Interviewer: The target is the purine-binding chemotaxis protein CheW from a Clostridia bacterium: MEQFVVFKLGQEEYGLDILKVQEIIRPFKPVKLPNSPDYVLGIIDLREEIIPIIDLKRFLNLGSLAETEETRIIVLKQNEHALGILVDEVEEVLRIDQQKITSSGDFEHNLNKEFIYGIAKVEGRLIVLLDLATVI

The starting antibody Fv, with heavy (HC) and light (LC) chains each numbered sequentially, is: VH: QVQLVQSGAEVKKPGASVKVSCKASGFNLTSADIHWVRQAPGQRLEWMGWIVHNPDEIIYDAKFQGRVTITRDTSASTAYMELSSLRSEDTAVYYCARMDLSFILFPVWGQGTLVTVSS VL: DIVMTQSPDSLAVSLGERATINCKSSQSLLYEESKLNFLAWYQQKPGQPPKLLIYWGSKRASGVPDRFSGSGSGTDFTLTISSLQAEDVAVYYCKQVFNGNTFGGGTKVEIK

In silico complex, binder last:
């Protein structure tokens, strides 16, 4: 049985393995980097760790994020590397049985399948489970 | 693992063109910014340009503008650098490098491609 | 355009001794808003691509031994190898990323 942090990009729900999530914070303004791609919002200093922040919607080619009171940064960590992703809203932590997770082959989505771990259908909700290990 | 594997050494005559390939594995080329850097024998590294992920934009160093073309084929996971109107001073090892999201680090480099321009 | 100047062009250091390499930029590489210096150091051994050692002027990259340290700010930067090992024989390059990408001319480090 696995647990996922469920969040929104626009109207659609996405999930990330909770074991990859270091923390969830309210946005504070990243320091812009010269000559960075548009999806990179900048860096933040989080307790002496320098963490790049990206607009996940723009990174995934799903449009761009307009900041609201619901906007959050999910800080991901893998090994020695950390990455902050800006998302429209964080919903909950949800247990999803592996049996309810299917491959992306059954569902049409314009998202690059390299980033899709699986798709879960839970009580009428469609949750796209992401794997961002290759980005971090 | 994350790798960049480049095409083999080439020998060219002045005035010709060369196209060096850089095949990526272990990461998604559409999410990576690929830089091209060359090093003539006994000389410093020279940055040539890069292809920027989203928007899909290509930026060249001024000294190569007009002679270099950087492209990619995401379905083949391959980036390309083509240099035209070759001269003997273009003899160098050509590298591709992946930039990480901190935008100053080149943690992954290709093995290099020697291009020799001789008459 | 930002010009990067390294000194010395080469140096010979006895095993276990300190090696000091300087890099000067024609413009400040300090981004005042972040207080970060947009300068990196690379090590290149013959027949190999460069390997990242130091970024942000002073932060060691993963897997780099702690005998390597970067210091300086603005226009003047230093790479120090506190106790030279045989495996440290290489050419060292600084690189600015404040505006574009410019490498320094390199410093060859040899065992005396």
């Amino acid at each position: 049985m696995e647990q996922f942090v469920v969040f929104k990009l626009g109207q659609e729900e996405y999930g990330l393995d909770i074991l990859k999530v270091q923390e969830i914070i309210r946005p504070f303004k990243p320091v812009k980097l010269p000559n960075s791609p548009d999806y990179v919002l900048g860096i933040i200093d989080l307790r002496e760790e320098i963490i790049p922040i990206i607009d996940l919607k723009r990174f995934l080619n799903l449009g761009s994020l307009a900041e609201t009171e619901e906007t959050r940064i999910i800080v991901l960590k893998q090994n020695e590397h950390a990455l902050g992703i800006l998302v429209d809203e964080v919903e909950e932590v949800l247990r999803i049985d592996q049996q309810k997770i299917t491959s992306s082959g059954d569902f049409e989505h314009n998202l690059n399948k390299e980033f899709i771990y699986g798709i879960a259908k839970v009580e009428g909700r469609l949750i796209v489970l992401l794997d961002l290990a290759t980005v971090i | 693992q994350v790798q960049l594997v480049q095409s083999g050494a080439e020998v060219k005559k002045p005035g010709a063109s060369v196209k060096v390939s850089c095949k990526a594995s272990g990461f998604n080329l559409t999410s990576a910014d690929i830089h091209w850097v060359r090093q003539a024998p006994g000389q410093r590294l020279e940055w040539m340009g890069w292809i920027v992920h989203n928007p899909d934009e290509i930026i060249y160093d001024a000294k190569f503008q007009g002679r270099v073309t950087i492209t990619r084929d995401t379905s083949a996971s391959t980036a390309y650098m083509e240099l035209s109107s070759l001269r003997s001073e273009d003899t160098a090892v050509y590298y591709c490098a992946r930039m990480d999201l901190s935008f100053i680090l080149f943690p992954v480099w290709g093995q290099g491609t020697l291009v020799t321009v001789s008459s | 355009d930002i010009v990067m100047t390294q000194s010395p062009d080469s140096l010979a250091v006895s095993l276990g001794e300190r090696a000091t390499i300087n890099c000067k930029s024609s413009q400040s590489l300090l981004y005042e808003e972040s207080k970060l210096n947009f300068l990196a150091w690379y090590q290149q051994k013959p027949g190999q691509p460069p390997k990242l050692l130091i970024y942000w002027g002073s932060k060691r990259a993963s897997g780099v031994p702690d005998r390597f340290s970067g210091s300086g700010s603005g226009t003047d930067f230093t790479l120090t190898i506190s106790s030279l090992q045989a495996e440290d024989v290489a050419v060292y390059y600084c690189k600015q990323v404040f505006n574009g990408n410019t490498f320094g001319g390199g410093t060859k480090v040899e065992i005396k």

Designer: All structures and binding effects here are model predictions, and experiments might show something different.

Interviewer: Would LC Y31H disrupt binding to the target?

Designer: No, it enhances predicted binding and becomes the incumbent. In CDR-L1, histidine rests against target P34 as tyrosine did, and nearby LC E33 gains contact with target V31. The smaller ring may let the loop settle closer.

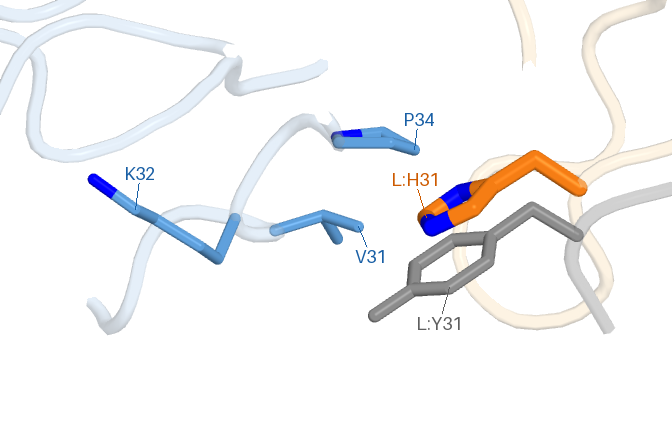
LC Y31H near target V31, K32 and P34, with the old side chain gray, the new one orange and target residues blue. Throughout, dashed lines are the polar contacts of just the one model drawn; some don't hold up in repeat predictions, and the text doesn't count them.

Interviewer: What is the net effect of adding HC S102L?

Designer: No net effect is predicted, so the incumbent stays. In CDR-H3, serine only grazes target L33, whereas leucine lies against target P52. However, HC N54 loses its hydrogen bond to the target R58 backbone, perhaps cancelling the hydrophobic gain.

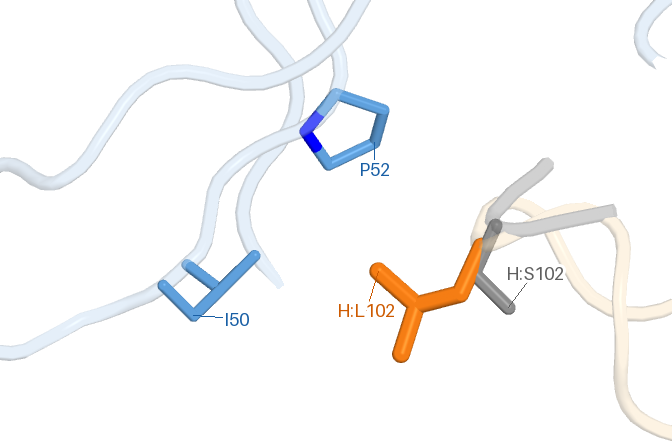
HC S102L with target I50 and P52.

Interviewer: I'm considering ordering the mutant with HC L101V and LC F98G. Does it bind better or worse than the incumbent?

Designer: Worse, in the model. The pose shifts, and HC 101 trades target V135 for V40, P52 and I54. In CDR-L3, glycine loses the backbone hydrogen bond that LC F98 makes to target N35. Both side chains shrink, and either could be responsible.

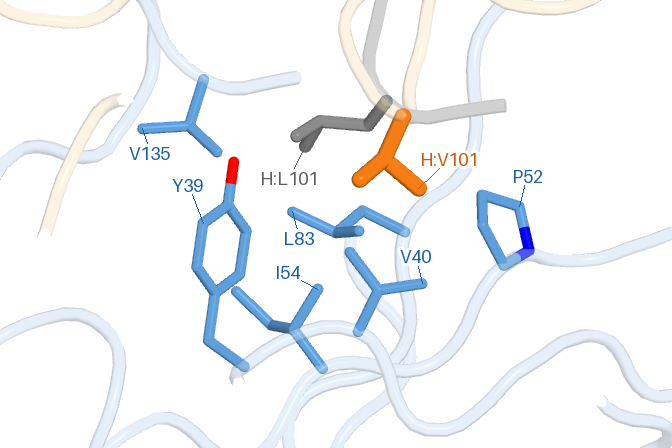
HC L101V with target Y39, V40, P52, I54, L83 and V135.

Interviewer: Is LC F98L worth synthesizing if I want tighter binding?

Designer: Probably not; predicted binding looks unchanged, and the incumbent stays. Leucine keeps the hydrogen bond to target N35. That bond comes from the binder's backbone, which may explain why the ring is dispensable in this setting.

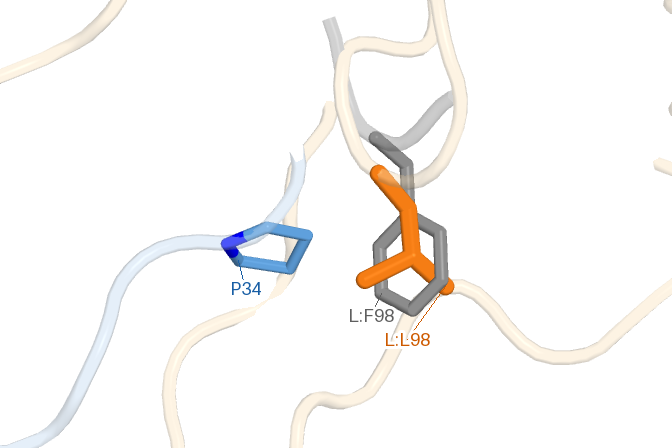
LC F98L beside target P34.

Interviewer: In the model, does HC F103H tighten or loosen the complex?

Designer: It loosens it. The CDR-H3 phenylalanine sits against target Y39 and V40, while histidine leaves them and only brushes target H81. LC L36 picks up target I43, but the more polar ring seems a poor substitute on that hydrophobic patch.

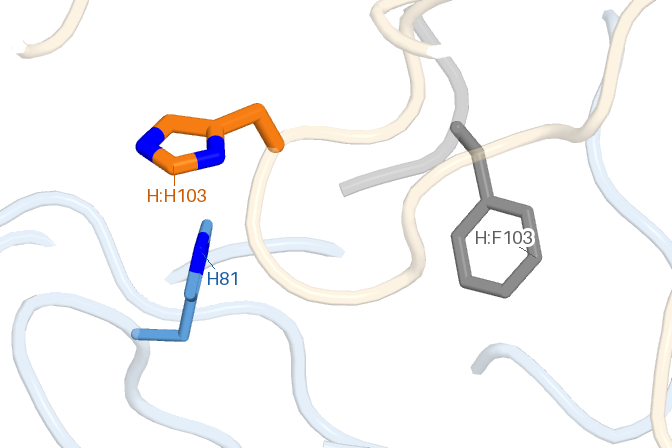
HC F103H near target H81, with the old binder laid onto the new pose.

Interviewer: Would HC F27D and L101S, together with LC E33I and S34H, disrupt binding?

Designer: Yes, predicted binding is severely disrupted, and the model cannot place the antibody reliably. In the incumbent, HC F27 skims target T134, HC L101 meets target V135, and both LC residues touch target V31. Turning hydrophobic HC residues polar may hurt, but no substitution is isolated.

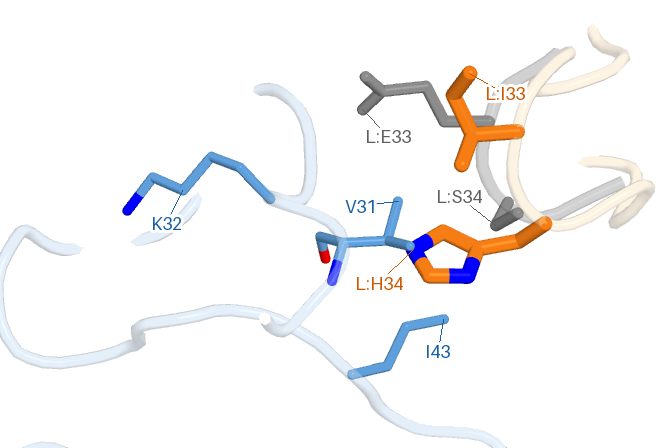
LC S34H and E33I near target V31, K32 and I43, with the mutant laid onto the earlier design's pose.

Interviewer: What is the net effect of HC L101P with LC E33R, F98V and G100Y?

Designer: A large predicted loss, with no dependable pose. The original residues, in that order, meet target V135, touch V31, bond to N35 and sit lightly against N35. Proline constrains a backbone, arginine reverses a charge, and tyrosine adds bulk where glycine has none. Any of these could contribute.

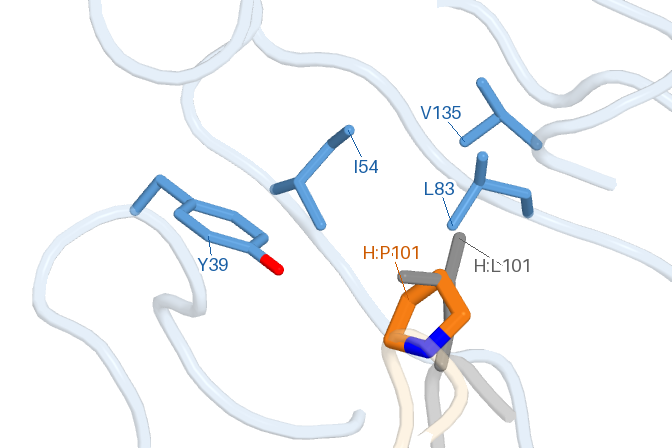
HC L101P with target Y39, I54, L83 and V135.

Interviewer: If I order LC V97S, should I expect better or worse binding?

Designer: Better; modelled binding improves, and this mutant becomes the incumbent. Serine preserves the hydrogen bond from the CDR-L3 backbone to target N35, and neighboring LC F98 now leans on target P34. Removing the branched side chain plausibly helps the loop fit this stretch.

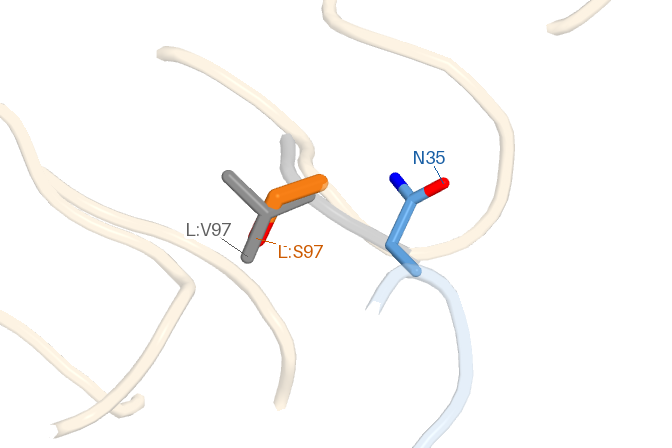
LC V97S beside target N35.

Interviewer: Is LC F98I worth making for tighter binding?

Designer: Probably not; the prediction is about the same, so F98 stays. Isoleucine covers target P34 in place of the ring, suggesting that an aliphatic group can serve here. HC F103 loses contact with target P37 and V40, at no evident net cost.

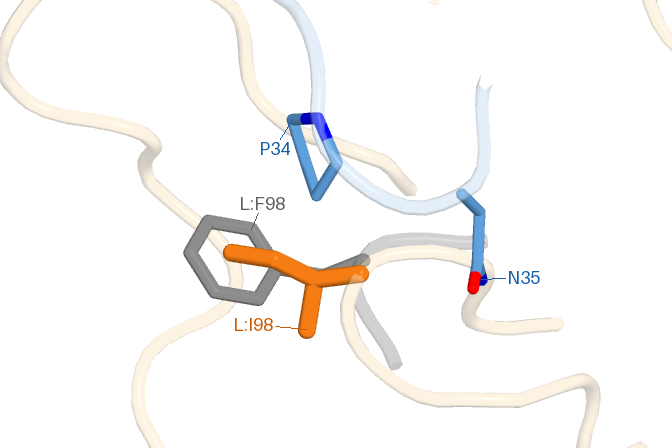
LC F98I with target P34 and N35.

Interviewer: Do LC S97L and G100S together tighten or loosen the computed complex?

Designer: They loosen it drastically, leaving no trustworthy pose. In the incumbent, both positions hydrogen-bond to target N35 through their backbones. Larger side chains may crowd the loop or alter the shape those bonds require, though I can't separate the two substitutions.

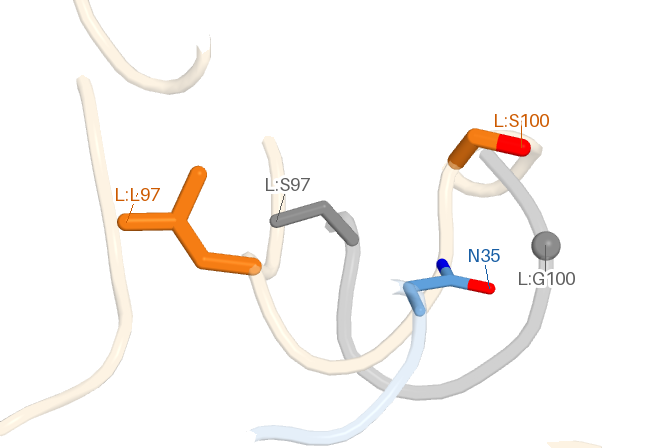
LC S97L and G100S near target N35, with the mutant laid onto the earlier design's pose.

Interviewer: Would HC D33Y, W50N, E57R and D100T disrupt binding?

Designer: Yes, predicted binding drops. In CDR-H1, HC 33 exchanges a hydrogen bond with target Y39 for contact with P37, while HC 50 in CDR-H2 lets go of P37. Arginine removes a like-charge pairing with target D38 but hardly reaches it, and threonine loses a faint contact with target H81. HC H53 and R98 also lose bonds to the target backbone at F59 and T134, so the cost may be spread widely.

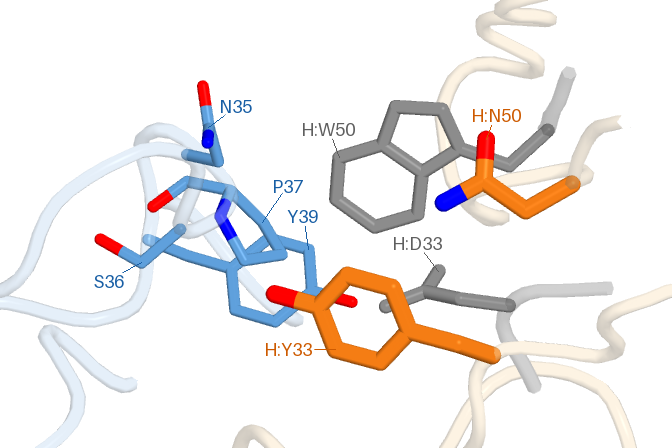
HC D33Y and W50N with target N35, S36, P37 and Y39.

Interviewer: What is the net effect of HC D33L with E57G?

Designer: A net loss in predicted binding. Leucine again swaps the bond to target Y39 for contact with P37, and glycine removes the negative charge near target D38. HC H53 slips off target Y39, and HC N54 and R98 lose bonds to the target backbone. Any relief from charge repulsion apparently fails to compensate.

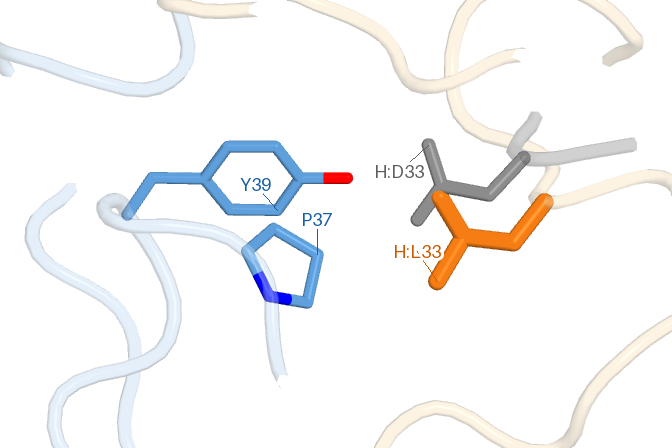
HC D33L with target P37 and Y39.

Interviewer: I'm weighing an order for HC P55K with S102L. Is it better or worse than the incumbent?

Designer: Better, according to the model, and both substitutions carry forward. Neither original residue holds a steady target contact. Now the CDR-H2 lysine forms a salt bridge with target D38, and leucine reaches target P52, although HC V52 and F103 ease off target P37. S102L alone is neutral on an earlier incumbent, which hints at a role for lysine, but the backgrounds differ.

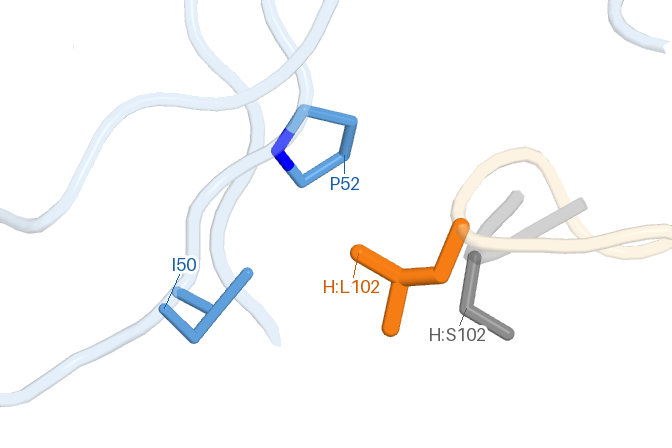
HC S102L with target I50 and P52.

Interviewer: On this incumbent, is LC F98L worth synthesizing?

Designer: No, it is predicted to bind worse. Phenylalanine now rests on target P34, whereas leucine only skims P34 and N35, and HC K55 stops pressing against target D38. The same substitution is neutral when the main contact comes from the backbone, so its cost seems to depend on the surroundings.

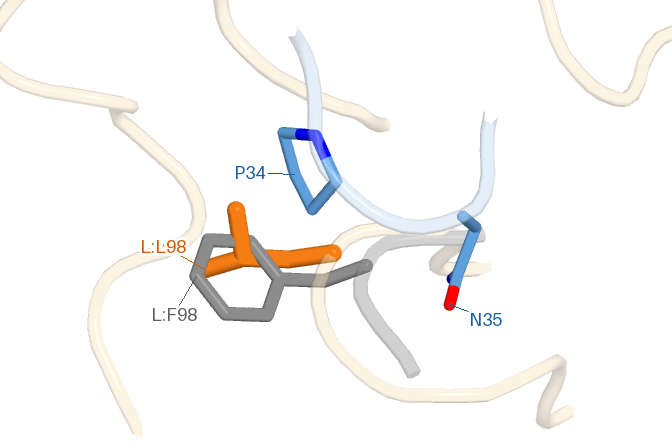
LC F98L with target P34 and N35.

Interviewer: In the model, does HC N54W tighten or loosen the complex?

Designer: It loosens it. The CDR-H2 asparagine hydrogen-bonds to target D38 and the R58 backbone, and its own backbone bonds to target N61. Tryptophan keeps a bond to D38 and lies across D38, Y39 and R58, but gives up the other bonds. HC D33 and K55 also lose packing. A compact polar residue seems to suit this site better.

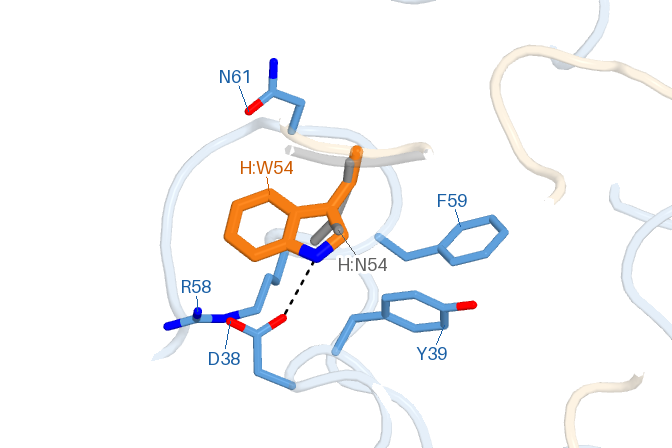
HC N54W with target D38, Y39, R58, F59 and N61.

Interviewer: Would HC T30R, S31N and L101F, plus LC N101G, disrupt binding?

Designer: Yes, the predicted binding is weaker. Arginine trades a hydrogen bond with target N112 for a salt bridge with E114, and asparagine adds bonds to the target backbone at T134 and V135. Phenylalanine keeps target Y39 and L83 while adding F59 and I136, and glycine drops a marginal touch on target N35. These mostly richer contacts don't explain the loss.

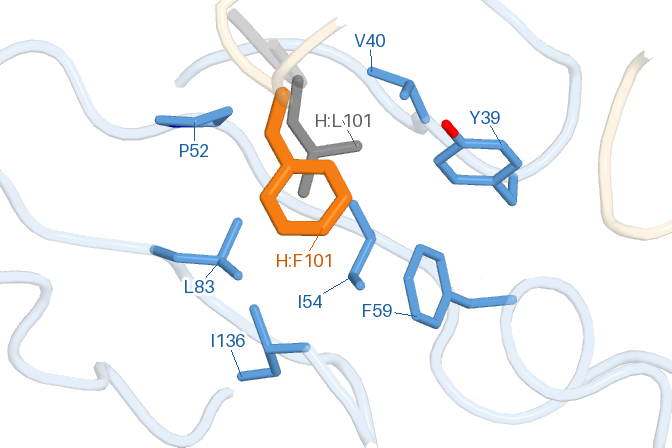
HC L101F with target Y39, V40, P52, I54, F59, L83 and I136.

Interviewer: What is the net effect of HC D33P, V52I and L105E with LC K59Y?

Designer: A net predicted gain, giving a new incumbent. Proline gives up the bond to target Y39 and nestles against P37, while isoleucine firmly contacts both where valine only grazes them. HC 105 has no steady target contact either way, and the CDR-L2 tyrosine just brushes target I50. HC N28 gains bonds to target E114 and T134, though HC K55 loses packing on D38. The fit around P37 may help, but the mutants with tyrosine or leucine at HC 33 also reach it and fare worse, so credit stays with the set.

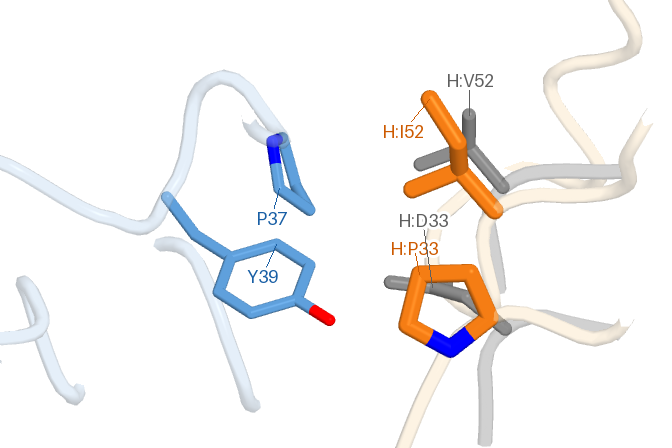
HC D33P and V52I with target P37 and Y39.

Interviewer: Which design is best overall?

Designer: That one, with a confidently modelled interface and far better predicted binding than the start. It carries HC D33P, V52I, P55K, S102L and L105E, and LC Y31H, K59Y and V97S: VH: QVQLVQSGAEVKKPGASVKVSCKASGFNLTSAPIHWVRQAPGQRLEWMGWIIHNKDEIIYDAKFQGRVTITRDTSASTAYMELSSLRSEDTAVYYCARMDLLFIEFPVWGQGTLVTVSS VL: DIVMTQSPDSLAVSLGERATINCKSSQSLLHEESKLNFLAWYQQKPGQPPKLLIYWGSYRASGVPDRFSGSGSGTDFTLTISSLQAEDVAVYYCKQSFNGNTFGGGTKVEIK

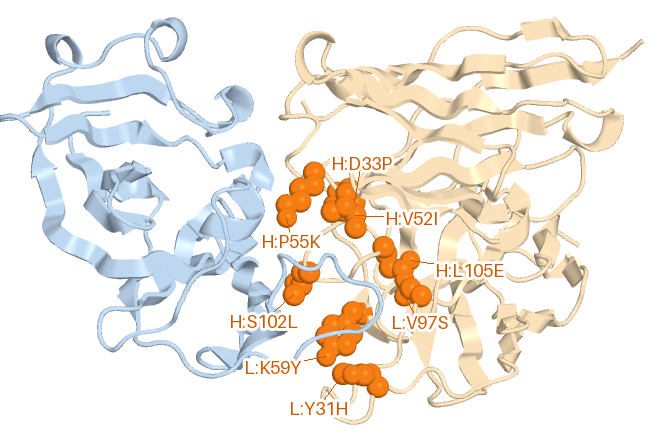
The whole final complex, with the target pale blue, the binder pale orange and side chains that differ from the start as orange spheres.

Interviewer: So what does this target want from a binder?

Designer: The predictions favor a close fit along the target loop from V31 to Y39. Rings at LC 31, 38 and 98 cover target P34, with histidine preferred over tyrosine at LC 31. Small residues at LC 97 and 100 accompany the backbone bonds to target N35. Hydrophobic HC P33, W50, I52 and M99 surround target P37, while HC L101 meets Y39 and HC L102 meets I50 and P52.

Around the target's helices, they favor hydrogen-bonding residues: HC N28 and T30 at target E114, HC H53 and N54 at the F59 and R58 backbone, and HC R98 at the T134 backbone. Lysine at HC 55 suits the acidic target D38, though its contact doesn't persist.

They disfavor histidine for HC F103, tryptophan for HC N54, leucine for LC F98 once it rests on target P34, and enlarging LC 97 and 100 together. Every mutant replacing HC L101 also fares worse, though always alongside other substitutions. Extra contacts alone do not reliably improve predicted binding.